The surface covered by this 72-residue minibinder lies on a HIT domain-containing protein from land plants (Embryophyta). It consists of a short stretch of helix and neighbouring loops, where isoleucines and prolines sit among polar and charged residues. All structures and binding outcomes described here are computed predictions, and none comes from an assay.

Target sequence: MAVTSSSTLLLRNLSTVGRIAQSVRANSRIFSTGEMIRALPRIASPRSISSTRAAHNEEAAAKAASDTGAPTIFDKIIAKEIPSDIVYEDENVLAFRDINPQAPVHVLVIPKLRDGLTTLGKAEPRHIEVLGQLLHASKIVAEKEGIVDGFRVVINNGAEGCQSVYHLHLHVLGGRQMKWPPG

Starting binder: DEEAIQARQIADYLFKAIARFLKNGDSEKARRALEIIIEYARSHGFREEFREKLVELLVDNGDFEDLLDELR

Initially, the binder's first helix lays Ile10, Tyr13 and Leu14 across a patch formed by target Ile73, Lys76, Ile77 and Ile82. Tyr13, Lys16 and Arg20 of that helix meet target Ile99, while binder Phe21, Lys29 and Arg32 surround target Pro83. From the second helix, Ile36 touches target Ile82, Tyr40 hydrogen-bonds to target Lys76, and Lys29 bonds to the backbone of target Ser84. Every substitution below is in the binder, and each mutant is built on and compared with the baseline, the best design up to that point.

I10P+F50R is expected to lower affinity for the target. Pro10 keeps only a faint hold on target Ile73 and Lys76, and the binder docks differently. Proline lacks the amide hydrogen a helix needs, which plausibly contributes, although a charge at position 50, away from the target, could also disturb the fold. The starting design remains the baseline.

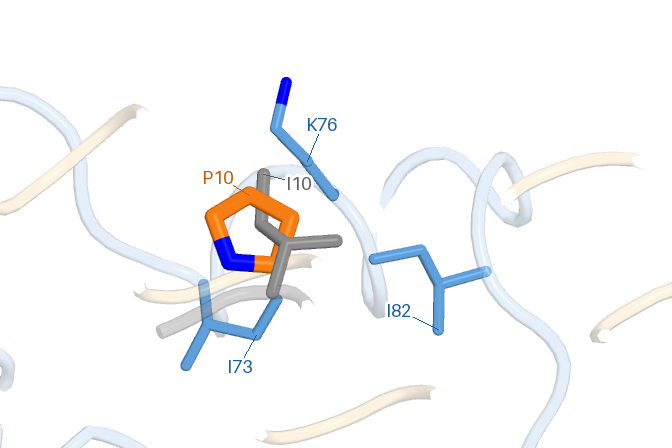
I10P beside target Ile73, Lys76 and Ile82, with the old binder superposed on the new pose; in the close-ups, old side chains are gray, new ones orange and target residues blue. Only one of the repeated predictions is pictured each time, with dashes for its possible hydrogen bonds; the text follows the consensus of the predictions, so the two can differ.

Against the baseline, I10L+K23E is predicted to bind better. In a new binding orientation, Leu10 lies against target Lys76 and Ile82, where isoleucine met Ile73 and Lys76. Position 23 has no lasting contact before or after. Leucine is hydrophobic and favors a helix, so it may suit this patch, but the two effects cannot be separated. Both substitutions enter the baseline.

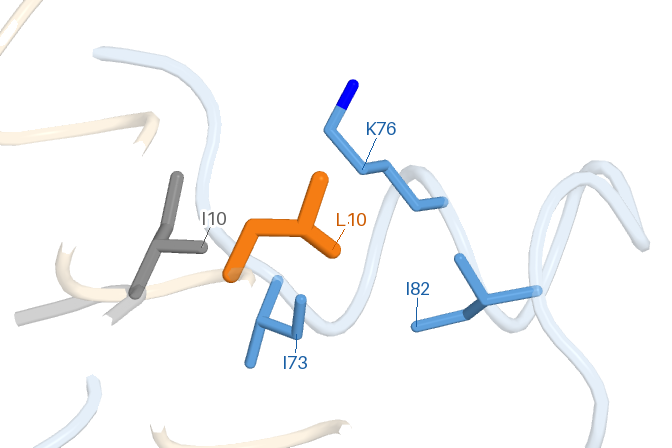
I10L with target Ile73, Lys76 and Ile82.

The K16Q+A33S+Y40E mutant is modelled to form a tighter complex than the baseline. Gln16 retains lysine's contact with target Ile99 and adds a hydrogen bond to Asn100, as suits an amide that can both donate and accept. The binder shifts, bringing Ala17 onto target Ile99, while Ser33 loosens alanine's contact with target Pro83. Tyr40 had already lost its bond to the target, and Glu40 makes none. The new hydrogen bond is a plausible contributor, and all three substitutions are carried forward.

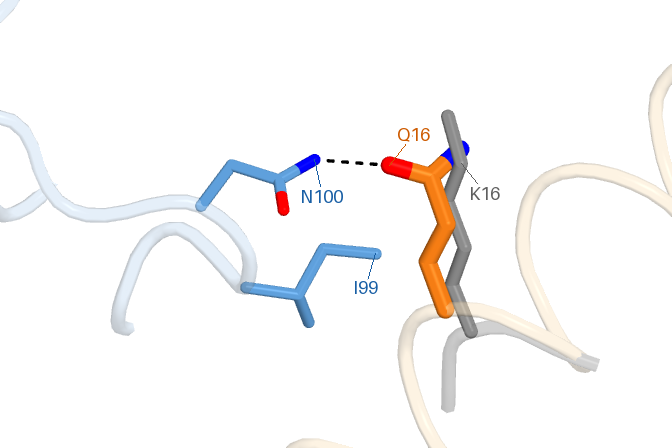
K16Q with target Ile99 and Asn100.

The S27F+N61E mutant is predicted to bind about as tightly as the baseline. Neither position, in the second helix and a later loop respectively, engages the target consistently, and a shift in placement brings no clear benefit. The baseline stands.

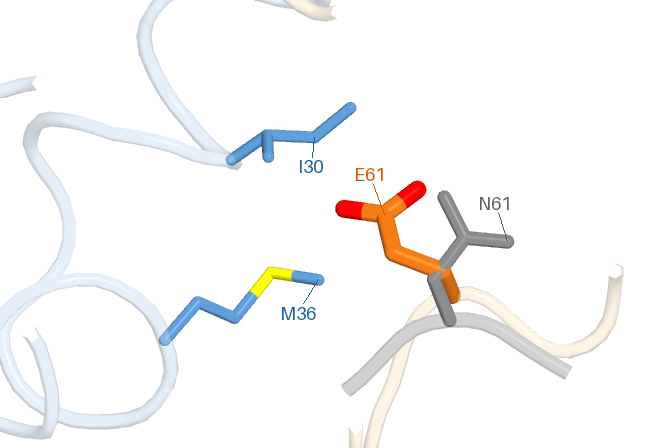
N61E near target Ile30 and Met36, with the old binder superposed on the new pose.

A17L+E48Q is expected to reduce affinity sharply. Ala17 sat against target Ile99, whereas the larger leucine only grazes Ile99 and Pro83. The binder moves, and Leu10 loses a contact that it makes with target Ile73 in the baseline. Position 48 stays clear of the target, so a likely reading is that leucine props open a close-fitting interface. The mutant is discarded.

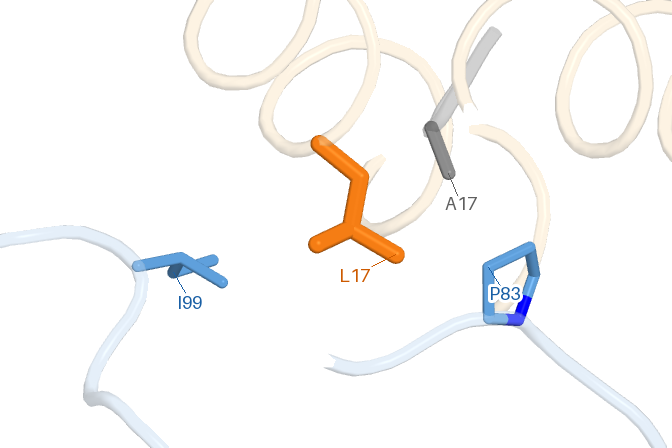
A17L with target Pro83 and Ile99.

Compared with the baseline, R32L+V55Y is computed to bind about equally well. Leu32 rests on target Pro83 as arginine did, though the binder docks differently, and position 55 remains outside the interface. The proline ring may need only a hydrocarbon surface here, which leucine and the stem of arginine both supply. Neither substitution is kept.

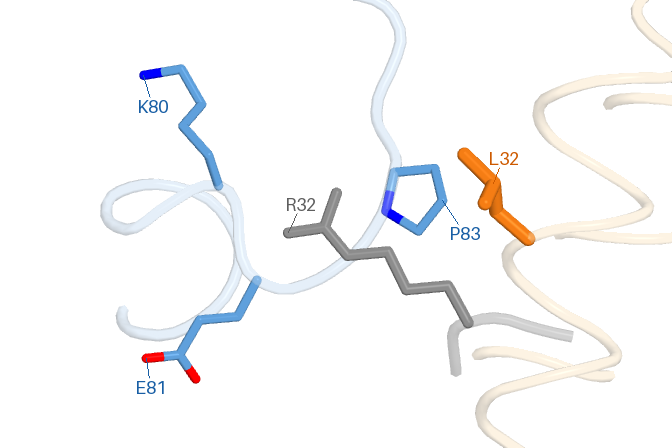
R32L with target Lys80, Glu81 and Pro83.

The complex with A17G+I36E is predicted to be far weaker than the baseline complex. No reliable binding arrangement emerges, so new contacts cannot be described. Glycine removes the methyl group that met target Ile99 and tends to destabilize helices, while glutamate puts a charge where Ile36 met hydrophobic target Ile82. Either could be responsible, and both are dropped.

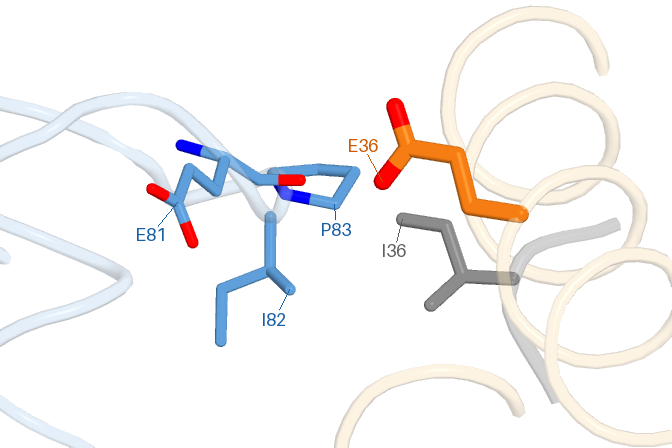
I36E near target Glu81, Ile82 and Pro83, with the mutant superposed on the baseline pose.

The L14I+R51G mutant is expected to bind less tightly than the baseline. Ile14 still touches target Ile82, and Gly51 brushes target Val17 in an altered orientation. The contacts do not explain the loss, although a β-branched residue in the first helix and a glycine in the third could each strain the fold. The baseline is unchanged.

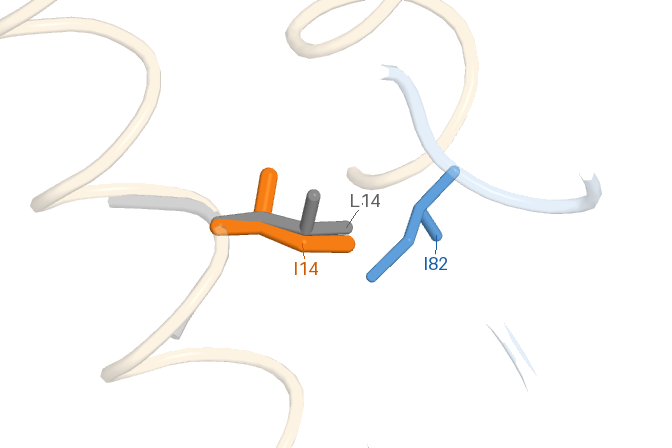
L14I with target Ile82, the old binder superposed on the new pose.

A17M+F21M+E23D is predicted to lower affinity greatly. The complex cannot be modelled with confidence. Methionine may crowd the space between Ala17 and target Ile99, and at position 21 it replaces the ring that lay against target Pro83 with a flexible chain. Aspartate also suits a helix less than glutamate does. None of the three is retained.

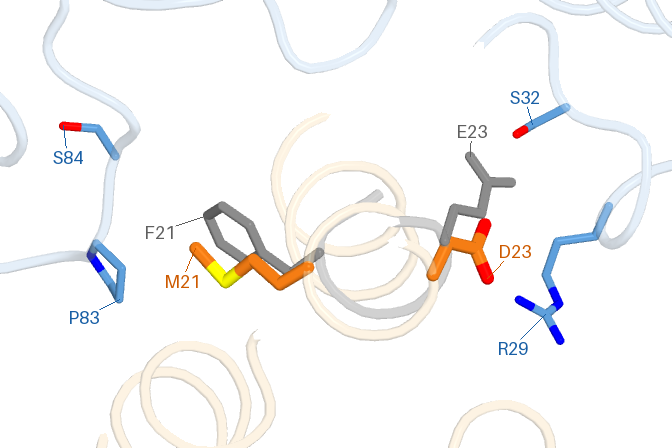
F21M and E23D with target Arg29, Ser32, Pro83 and Ser84, the mutant superposed on the baseline pose.

Relative to the baseline, R51K+E52D shows much the same predicted binding. Both third-helix substitutions conserve charge, and Asp52 merely skims target Thr8. As the binder shifts, Leu10 leaves target Ile73, and Lys29 trades its hydrogen bond to the target Ser84 backbone for simple contact with that residue. These contacts thus appear negotiable. The baseline stays.

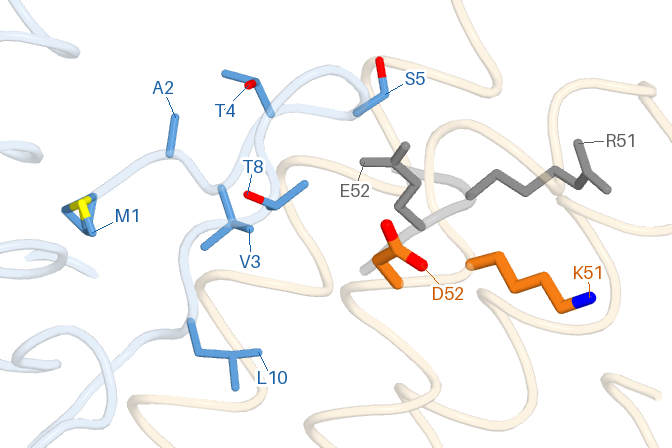
R51K and E52D beside the target's N-terminal segment, including Met1, Ser5 and Thr8.

The F21N+E23R mutant is modelled to form a much looser complex than the baseline. Asn21 loses the contact that phenylalanine made with target Pro83, Arg23 finds no partner, and the binder reorients. Aromatic rings pair well with proline, and a small polar amide is probably a poor replacement, although the charge reversal at position 23 may contribute. The mutant is set aside.

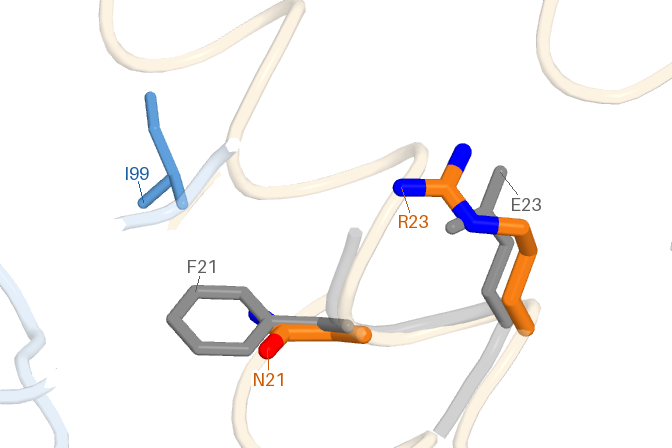
F21N and E23R with target Ile99, the old binder superposed on the new pose.

The R20P+K29I mutant is predicted to bind far less tightly than the baseline. Its placement on the target is uncertain. Arg20 had spanned target Ile99 and Pro101, and proline both removes that reach and threatens the first helix. Isoleucine, meanwhile, lacks the amino group that lysine can offer the backbone of target Ser84. Both substitutions are dropped.

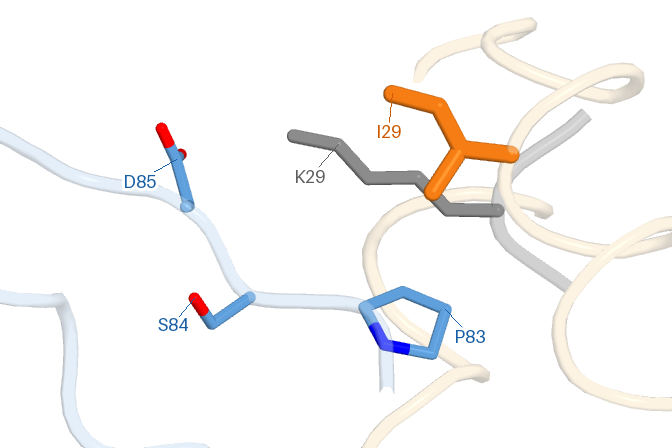
K29I near target Pro83, Ser84 and Asp85, with the mutant superposed on the baseline pose.

K29E+E56K is expected to cause a large fall in affinity. In a changed orientation, Glu29 has only fleeting contact with target Pro83 and no bond to Ser84, while position 56 stays off the target. A carboxylate cannot donate a hydrogen bond and may be repelled by nearby target Asp85. The baseline is retained.

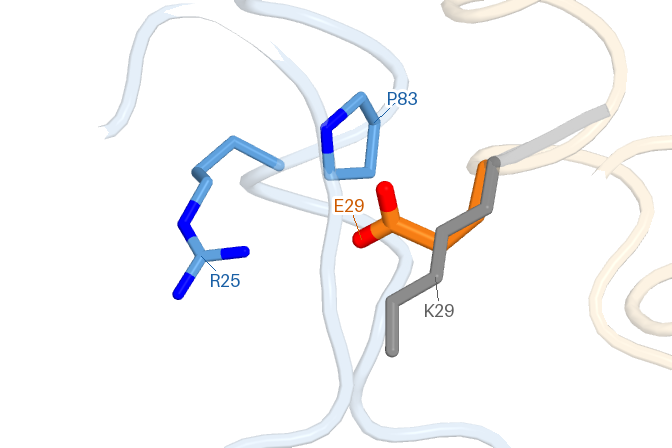
K29E with target Arg25 and Pro83, the old binder superposed on the new pose.

Against the baseline, Y13F+K29R+E48K is computed to bind worse. The binder docks differently, with Phe13 keeping target Ile73, Ile82 and Ile99 but losing Ile77. Arg29 preserves the Pro83 contact and the Ser84 backbone bond and also reaches target Asp85, while Lys48 makes no lasting contact. Tyrosine's hydroxyl may help fill the patch, but no substitution is isolated here, and none is kept.

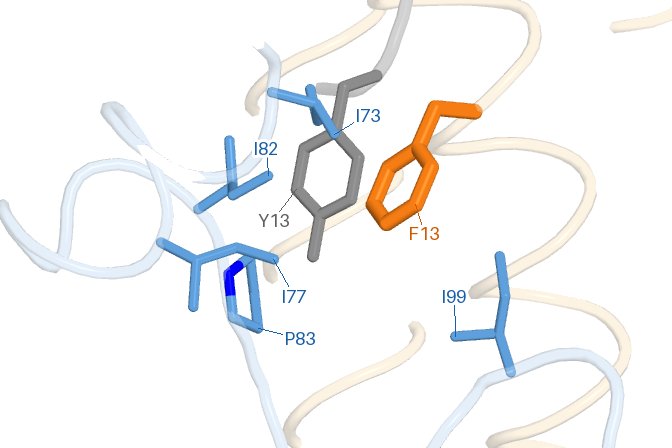
Y13F with target Ile73, Ile77, Ile82, Pro83 and Ile99.

The complex with I36W+E52Q is predicted to be much weaker than the baseline complex. Trp36 still meets target Ile82, adds contact with Lys76 and hydrogen-bonds to the Glu81 backbone, while Gln52 lies off the interface. These added contacts do not account for the loss. The binder sits differently, so the bulky indole may gain them at the expense of the overall fit. The baseline stands.

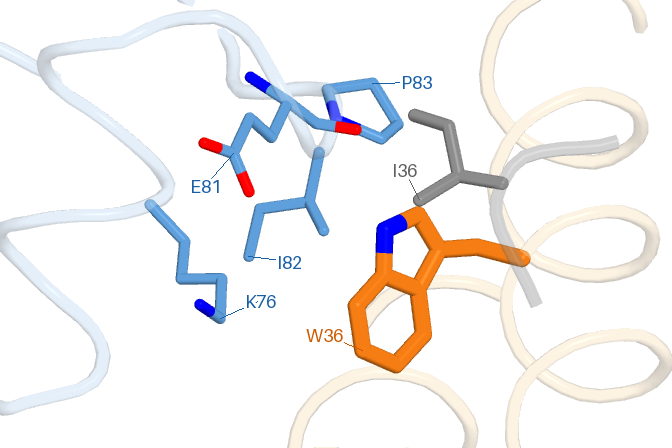
I36W with target Lys76, Glu81, Ile82 and Pro83.

The L14Y+L68A mutant is expected to bind far less tightly than the baseline. No dependable model of the complex results. Tyrosine may be too large for the place where Leu14 meets target Ile82, and shortening Leu68 in the fourth helix could loosen the binder's own core. Neither is adopted.

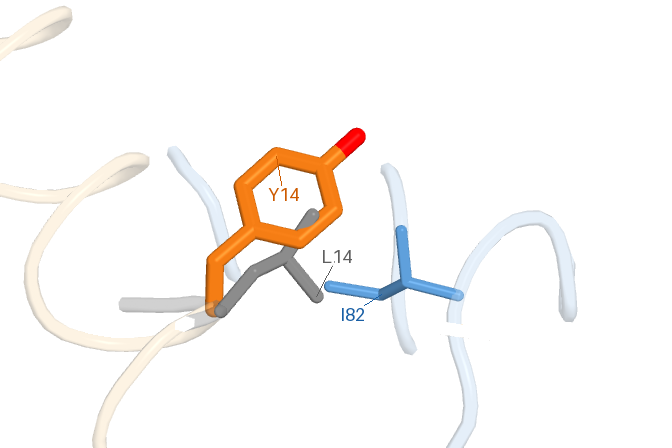
L14Y beside target Ile82, with the mutant superposed on the baseline pose.

N24I+I37L is predicted to raise affinity for the target. Neither position has a persistent target contact before or after, so direct contacts do not explain the gain. The binder adopts a different orientation, and both new residues favor a helix more than their predecessors, which might steady the first two helices. This mutant becomes the baseline.

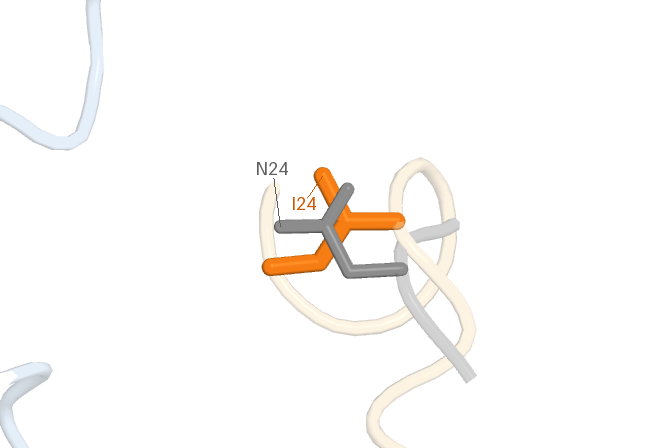
N24I, with no target residue close enough to be drawn.

The best design overall therefore carries I10L+K16Q+K23E+N24I+A33S+I37L+Y40E. It is predicted to bind far better than the starting design, through a confidently modelled interface.

Final binder: DEEAIQARQLADYLFQAIARFLEIGDSEKARRSLEILIEEARSHGFREEFREKLVELLVDNGDFEDLLDELR

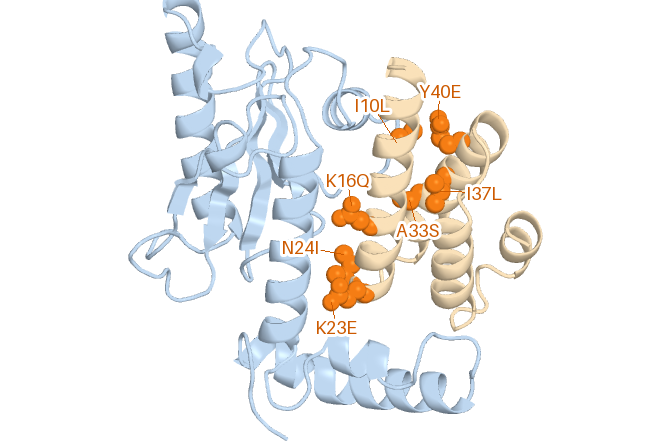
The final complex, with the target pale blue, the binder pale orange and side chains that differ from the start as orange spheres.

The predictions favor two intact helices that fit closely over the target's isoleucines and prolines. Binder Leu10, Leu14 and Ile36 supply medium-sized aliphatic side chains around target Ile82, and Tyr13 bridges target Ile73, Ile77, Ile82 and Ile99. Target Ile99 appears best met by a small alanine at binder position 17, with Arg20 extending to target Pro101. Target Pro83 is best served by an aromatic ring at position 21, a long, positively charged side chain at 29, and a hydrocarbon surface at 32, from either arginine or leucine. At the edges, binder Gln16 offers a hydrogen bond to target Asn100, and Gln6 touches target Pro71.

The predictions disfavor proline or glycine within the helices, added bulk at binder positions 14, 17 and 36, loss of the ring at 21, and acidic residues at 29 or 36. Because every mutant combines substitutions, these preferences remain inferences. They suggest that a snug fit matters more than extra contacts, and that positions away from the interface can also influence predicted binding.